# Reshaping a minibinder against a Methylotenera phosphopantetheine-binding protein

The target, a phosphopantetheine-binding protein from Methylotenera, or possibly one domain of it: MTINEKKIPSVEEVSNALAKMIADKMEIDITTVLPESNLQELGLDSLDTFDIIFSAEDYFKIKVPNDQVKITTLQDVAVLVHQLILSQKS

The starting design, an 84-residue minibinder: SSELRREIIEILREIRRIVANNPLDPRVVRLVRRLGSWVEEVLEKSEPDYEEVQDALDRLRFLKKIIYEKAEKEIEEKKKKKKN

Predicted starting complex, target first:
Amino acid sequence: MTINEKKIPSVEEVSNALAKMIADKMEIDITTVLPESNLQELGLDSLDTFDIIFSAEDYFKIKVPNDQVKITTLQDVAVLVHQLILSQKS
Amino acid sequence: SSELRREIIEILREIRRIVANNPLDPRVVRLVRRLGSWVEEVLEKSEPDYEEVQDALDRLRFLKKIIYEKAEKEIEEKKKKKKN
């Protein structure tokens, strides 16, 4: 089977990629970056959040509307990114 | 429109000037370079989507705000350092 079902990653796969980006950026153990983790409590300031969103846009080849960068948890970002992938890559 | 493109160019130029004249965090410099390259790609399209051009402008305005905030914070930290 060579159909590229991998072009549409699951929410879990999106979350794992974002968690890796955050863990690498903050130099923390990826196991401490949980779906319910509050990004500001992980230490991300406004610049860090902007950088993560921009990295996600580049990685997933999507555009995140600027007014949706006010997110709280990793799960919030993962759901948003997944929805954008479905709507923009379909 | 030519007005949006001009504003984008002016804001990007301002951001790059701030980065060049201030010893900012390398993360800021790298982000400005990445965003700048993306913006230039948008502006070089023969038929740029109006929404894409507006998105580029909005992101540049947001980044400019963040950069000003960080520059002010570094000035404050340097003042505390000198008083110590």

The site is largely helical. The target's Leu47, Phe50 and Phe54 offer a hydrophobic surface, bordered by its acidic Asp45, Asp48, Asp51 and Glu57. The binder meets it with its second and third helices.

Every structure and every change in binding here comes from computation, not experiment. Each variant is compared with the parent, the best design up to that point, and its edits are kept only if it becomes the new parent.

## Tryptophan in place of Leu31, glutamine in place of Glu52

The binder's Leu31, in helix 2, rests against the target's Leu47, Phe50 and Asp51, while Glu52, in helix 3, only grazes the target's Lys63. What happens with tryptophan at 31 and glutamine at 52?

Prediction: The variant is predicted to bind worse, and no reliable bound structure emerges. Tryptophan may be too bulky here, but the two edits cannot be judged separately.

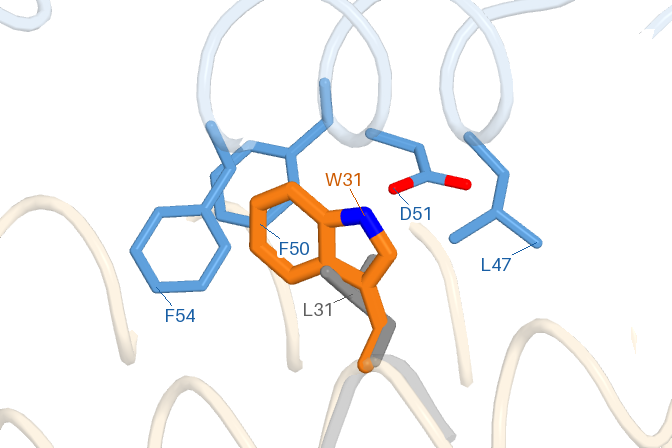
Tryptophan in place of Leu31, overlaid on the parent's pose near the target's Leu47, Phe50, Asp51 and Phe54, with the old side chain gray, the new one orange and target residues blue. Only one of the repeated predictions is pictured each time, with dashes for its possible hydrogen bonds; the text goes by what most predictions agree on, which may be fewer bonds.

## Lysine in place of Arg59

In helix 3, the binder's Arg59 forms a salt bridge with the target's Glu57 and a hydrogen bond to its Val64 backbone. Does it matter if lysine supplies the charge?

Prediction: Predicted affinity rises, and this variant becomes the parent. Lysine keeps the salt bridge and trades the backbone bond for packing against the target's Phe50 and Phe54. Its slender carbon chain probably suits this boundary between aromatic and acidic surface.

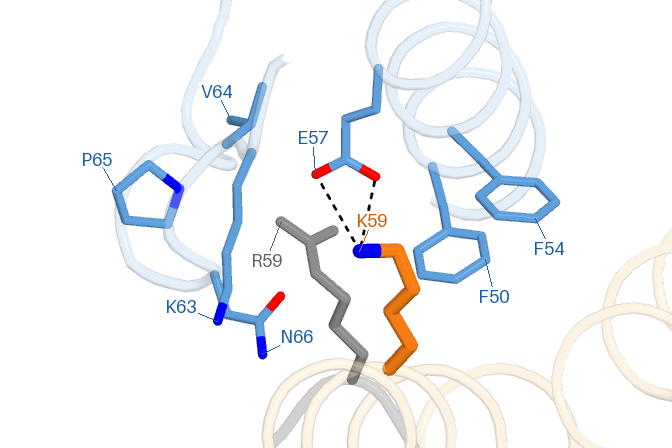
Lysine in place of Arg59, with the target's Phe50, Phe54, Glu57 and Val64.

## Glutamine in place of Arg34, threonine in place of Phe62

The binder's Arg34, in helix 2, pairs with the target's Asp51, lies against its Phe54 and hydrogen-bonds to its Ser55. Phe62, in helix 3, touches the target's Phe50. How do glutamine and threonine fare?

Prediction: Predicted affinity is about level. Gln34 hardly reaches the target, whereas Thr62 still meets the target's Phe50, as the binder's Ile66 now does too. Either the lost contacts matter little or the edits offset each other.

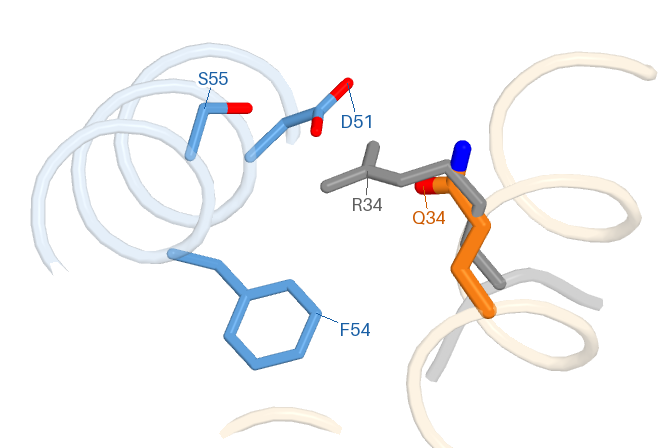
Glutamine in place of Arg34, with the target's Asp51, Phe54 and Ser55.

## Phenylalanine in place of Leu31

The binder's Leu31 sits against the target's Leu47, Phe50 and Asp51. What would a phenyl ring do there?

Prediction: This variant is predicted to bind better and is the new parent. Phe31 keeps those neighbors and also reaches the target's Phe54, plausibly covering more of the hydrophobic surface.

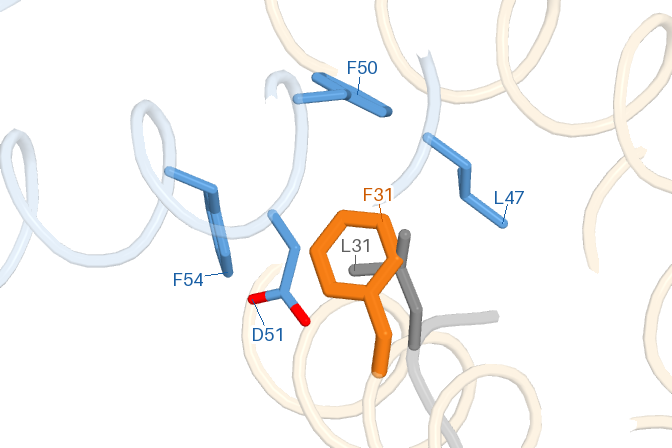
Phenylalanine in place of Leu31, with the target's Leu47, Phe50, Asp51 and Phe54.

## Isoleucine in place of Phe62, leucine in place of Ile66

On binder helix 3, Phe62 contacts the target's Phe50, and Ile66 its Leu47. What follows from reshaping both while keeping them hydrophobic?

Prediction: Predicted affinity increases, so both edits pass into the parent. Ile62 touches the target's Phe50 and Asn66, and Leu66 spans its Ser46, Leu47 and Phe50, although the binder's Leu35 slips off that phenylalanine. The pair probably fits more closely, but neither edit can be credited alone.

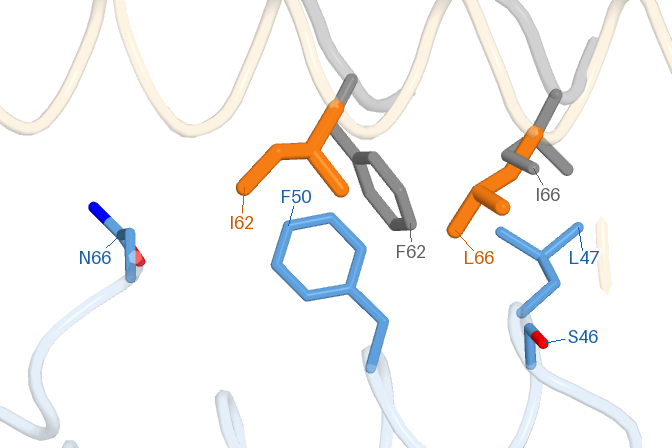
Isoleucine in place of Phe62 and leucine in place of Ile66, with the target's Ser46, Leu47, Phe50 and Asn66.

## Glutamate in place of Asp58

The binder's Asp58, in helix 3, just brushes the target's Asn66. Does a longer acid make a difference?

Prediction: Modelled binding is essentially unchanged. Glu58 hydrogen-bonds to that asparagine, but a bond at the edge of an interface may merely replace one to water.

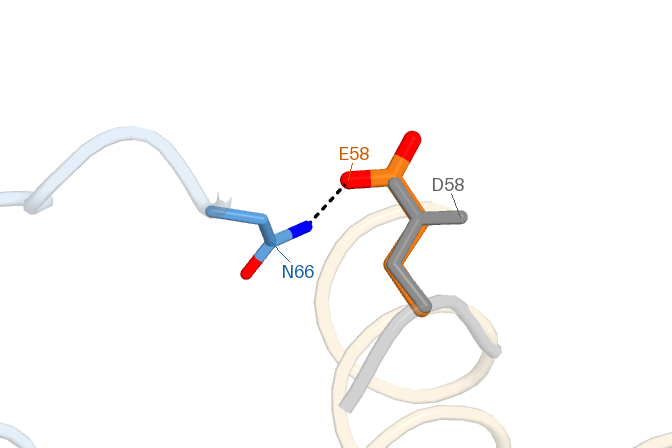
Glutamate in place of Asp58, with the target's Asn66.

## Phenylalanine in place of Leu63

Also in helix 3, the binder's Leu63 leans on the target's Phe50. How is an aromatic ring received here?

Prediction: Predicted affinity falls. Phe63 touches the target's Leu47 as well as its Phe50, so the contacts do not explain the loss. The ring may crowd its neighbors.

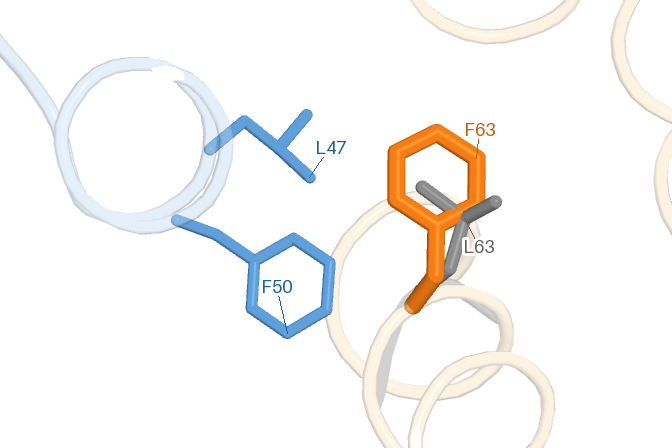
Phenylalanine in place of Leu63, with the target's Leu47 and Phe50.

## Leucine in place of Phe31

The binder's Phe31 covers the target's Leu47, Phe50, Asp51 and Phe54. What if leucine returns, now that positions 62 and 66 have changed?

Prediction: The variant is predicted to bind about as well. Leu31 meets only the target's Phe50 and Asp51, but the binder's Leu35 regains Phe50 and its Arg34 settles against Phe54. Neighbors may compensate, so the ring's advantage seems to depend on context.

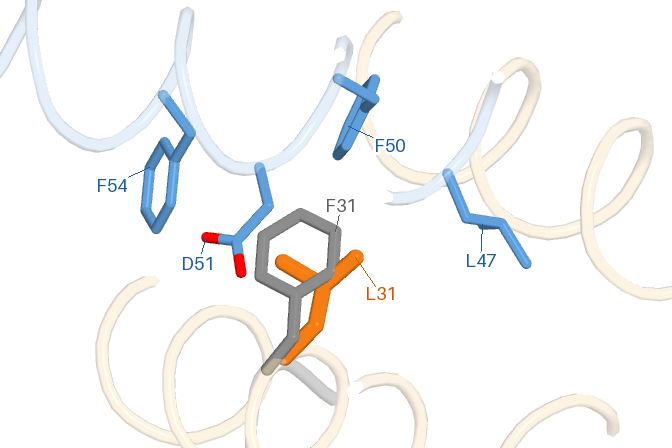
Leucine in place of Phe31, with the target's Leu47, Phe50, Asp51 and Phe54.

## Leucine in place of Ile67

The binder's Ile67, in helix 3, adjoins the target's Leu47. Does moving the side chain's branch point matter?

Prediction: Predicted affinity holds steady. Leu67 scarcely reaches the target's Leu47, suggesting that this contact contributes little.

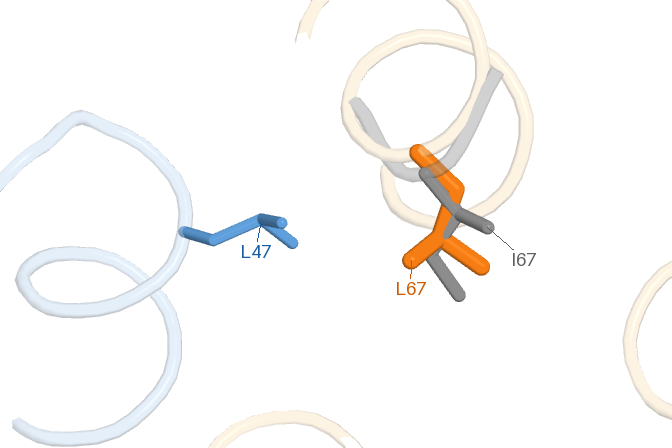
Leucine in place of Ile67, with the target's Leu47.

## Serine in place of Asp55, valine in place of Leu66

In helix 3, the binder's Asp55 forms a salt bridge with the target's Lys63 and a hydrogen bond with its Asn66. The binder's Leu66 spans the target's Ser46, Leu47 and Phe50. What comes of serine and valine?

Prediction: Predicted affinity falls sharply. The new serine makes no lasting contact, and the valine reaches only the target's Leu47. The lost charge pair, the thinner packing or both could be responsible.

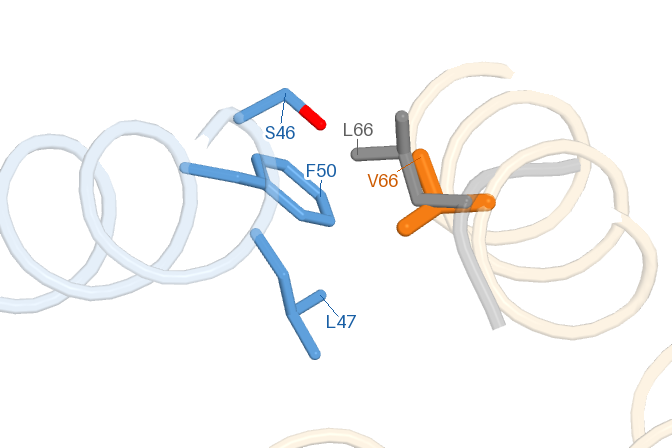
Valine in place of Leu66, with the target's Ser46, Leu47 and Phe50.

## Asparagine in place of Phe31

The binder's Phe31 lies across the target's Leu47, Phe50, Asp51 and Phe54. How does a small amide compare?

Prediction: This variant is predicted to bind far worse. Asn31 hydrogen-bonds to the target's Lys25 and touches its Asp51, but leaves the hydrophobic residues. Since leucine is tolerated, the likely need is nonpolar surface, aromatic or not.

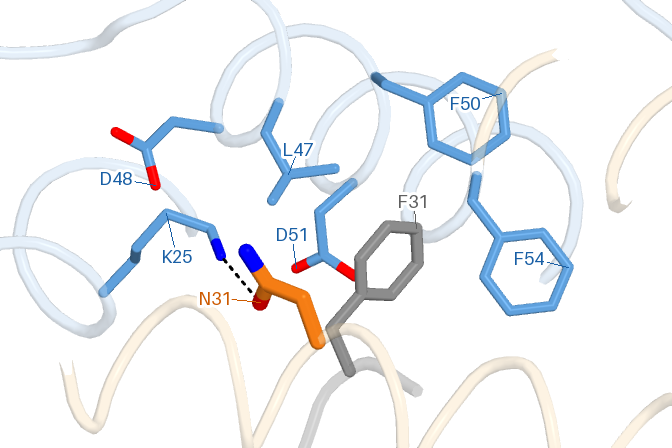
Asparagine in place of Phe31, with the target's Lys25, Leu47, Phe50, Asp51 and Phe54.

## Glutamine in place of Val28

The binder's Val28, in helix 2, touches the target's Leu47. What does a longer, polar side chain do here?

Prediction: Predicted affinity rises, making this variant the parent. Gln28 still meets the target's Leu47 and hydrogen-bonds to its Asp45 and Asp48. The binder's Leu24 also gains Leu47, and its Arg27 bonds to the target's Gly43 backbone. Glutamine probably suits this border because its stem can pack while its amide reaches the acids.

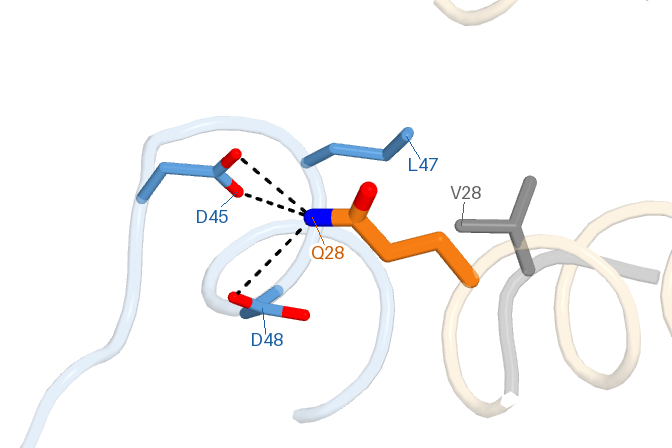
Glutamine in place of Val28, with the target's Asp45, Leu47 and Asp48.

## Glutamate in place of Lys59, arginine in place of Leu66

The binder's Lys59 lies along the target's Phe50 and Phe54 and pairs with its Glu57. The binder's Leu66 covers the target's Ser46, Leu47 and Phe50. What is the effect of an acid at 59 and a base at 66?

Prediction: Predicted affinity decreases steeply, and no dependable pose is found. Glutamate could repel the target's Glu57, and arginine could bury a charge against hydrophobic surface, but neither cause is isolated.

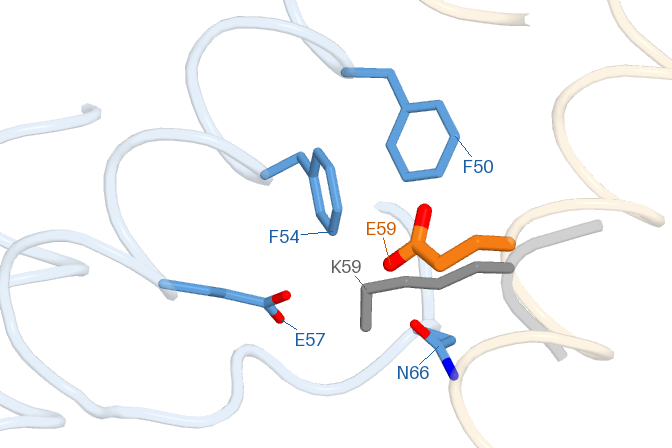
Glutamate in place of Lys59, overlaid on the parent's pose near the target's Phe50, Phe54 and Glu57.

## Glutamine in place of Asp58

The binder's Asp58 is only just within reach of the target's Asn66. Does a neutral amide change anything?

Prediction: Computed affinity stays much the same. Gln58 rests against the asparagine, while the binder's Arg27 loses its bond to the target's Gly43. The charge at 58 appears dispensable.

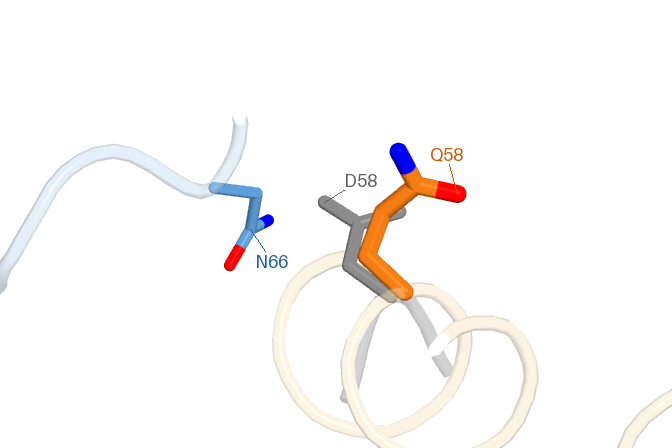
Glutamine in place of Asp58, with the target's Asn66.

## Proline in place of Leu35

Within helix 2, the binder's Leu35 nestles against the target's Phe50 and Phe54. What does proline do there?

Prediction: The variant is predicted to bind much worse. Pro35 has no stable contact with the target, and the binder's Leu24 and Arg27 lose contacts too. Proline cannot donate a backbone hydrogen bond, so it probably distorts the helix as well as removing packing.

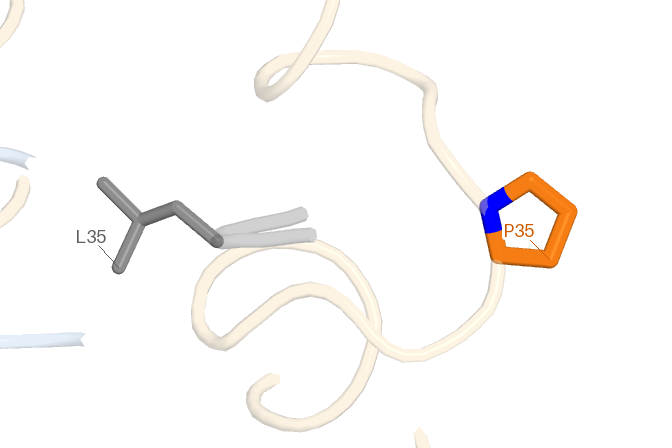
Proline in place of Leu35, with the parent overlaid on the new pose and no target residue near enough to draw.

## Serine in place of Asp58

The binder's Asp58 still only skims the target's Asn66. What about a small hydroxyl side chain?

Prediction: Predicted affinity hardly moves. Ser58 hydrogen-bonds to the asparagine but, like glutamate and glutamine, brings no clear benefit, which suggests a permissive position.

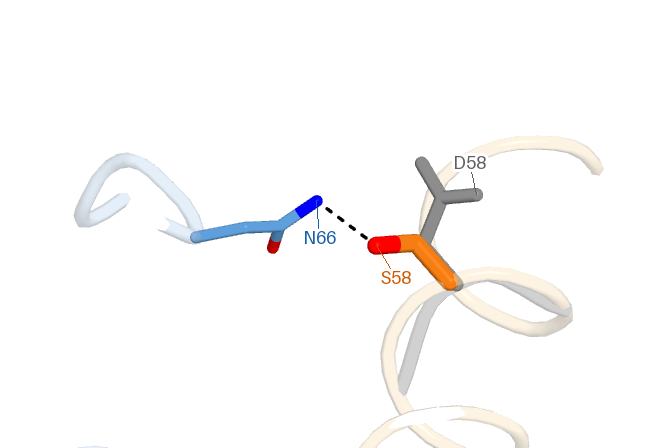
Serine in place of Asp58, with the target's Asn66.

## Histidine in place of Leu66

The binder's Leu66 fits against the target's Ser46, Leu47 and Phe50. How does a polar ring behave here?

Prediction: Modelled affinity is comparable to the parent's. His66 keeps those contacts and adds a hydrogen bond to the target's Ser46. Coverage may therefore matter more here than strict hydrophobicity.

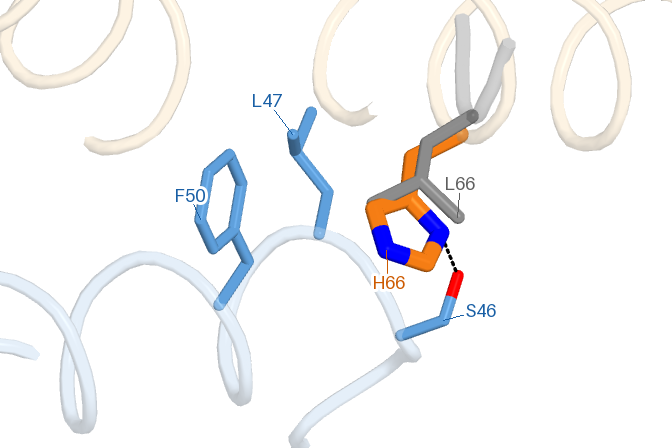
Histidine in place of Leu66, with the target's Ser46, Leu47 and Phe50.

## What this target wants from a binder

The best design carries Gln28, Phe31, Lys59, Ile62 and Leu66. It has a confidently modelled interface and is predicted to bind far better than the start.

Its sequence: SSELRREIIEILREIRRIVANNPLDPRQVRFVRRLGSWVEEVLEKSEPDYEEVQDALDKLRILKKLIYEKAEKEIEEKKKKKKN

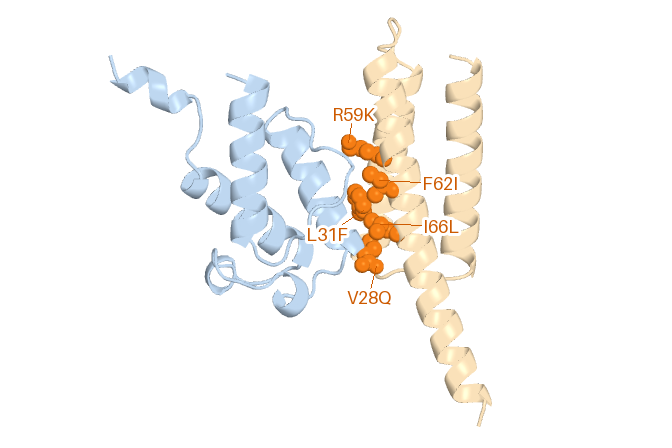
The final complex, with the target pale blue, the binder pale orange and side chains that differ from the start as orange spheres.

The predictions favor close coverage of the target's Leu47, Phe50 and Phe54. On the binder, that means phenylalanine or leucine at 31, leucine at 35, isoleucine at 62 together with leucine or histidine at 66, and leucine over phenylalanine at 63.

At the acidic border, they favor side chains that pack with their stems and bond with their tips: the binder's Gln28 toward the target's Asp45 and Asp48, and its Lys59 toward the target's Glu57. Binder position 58 accepts varied polar residues, and 67 takes isoleucine or leucine.

The predictions argue against a small polar residue at binder position 31 and against proline at 35. They also disfavor three pairs whose members were never tested alone: Trp31 with Gln52, Ser55 with Val66, and Glu59 with Arg66.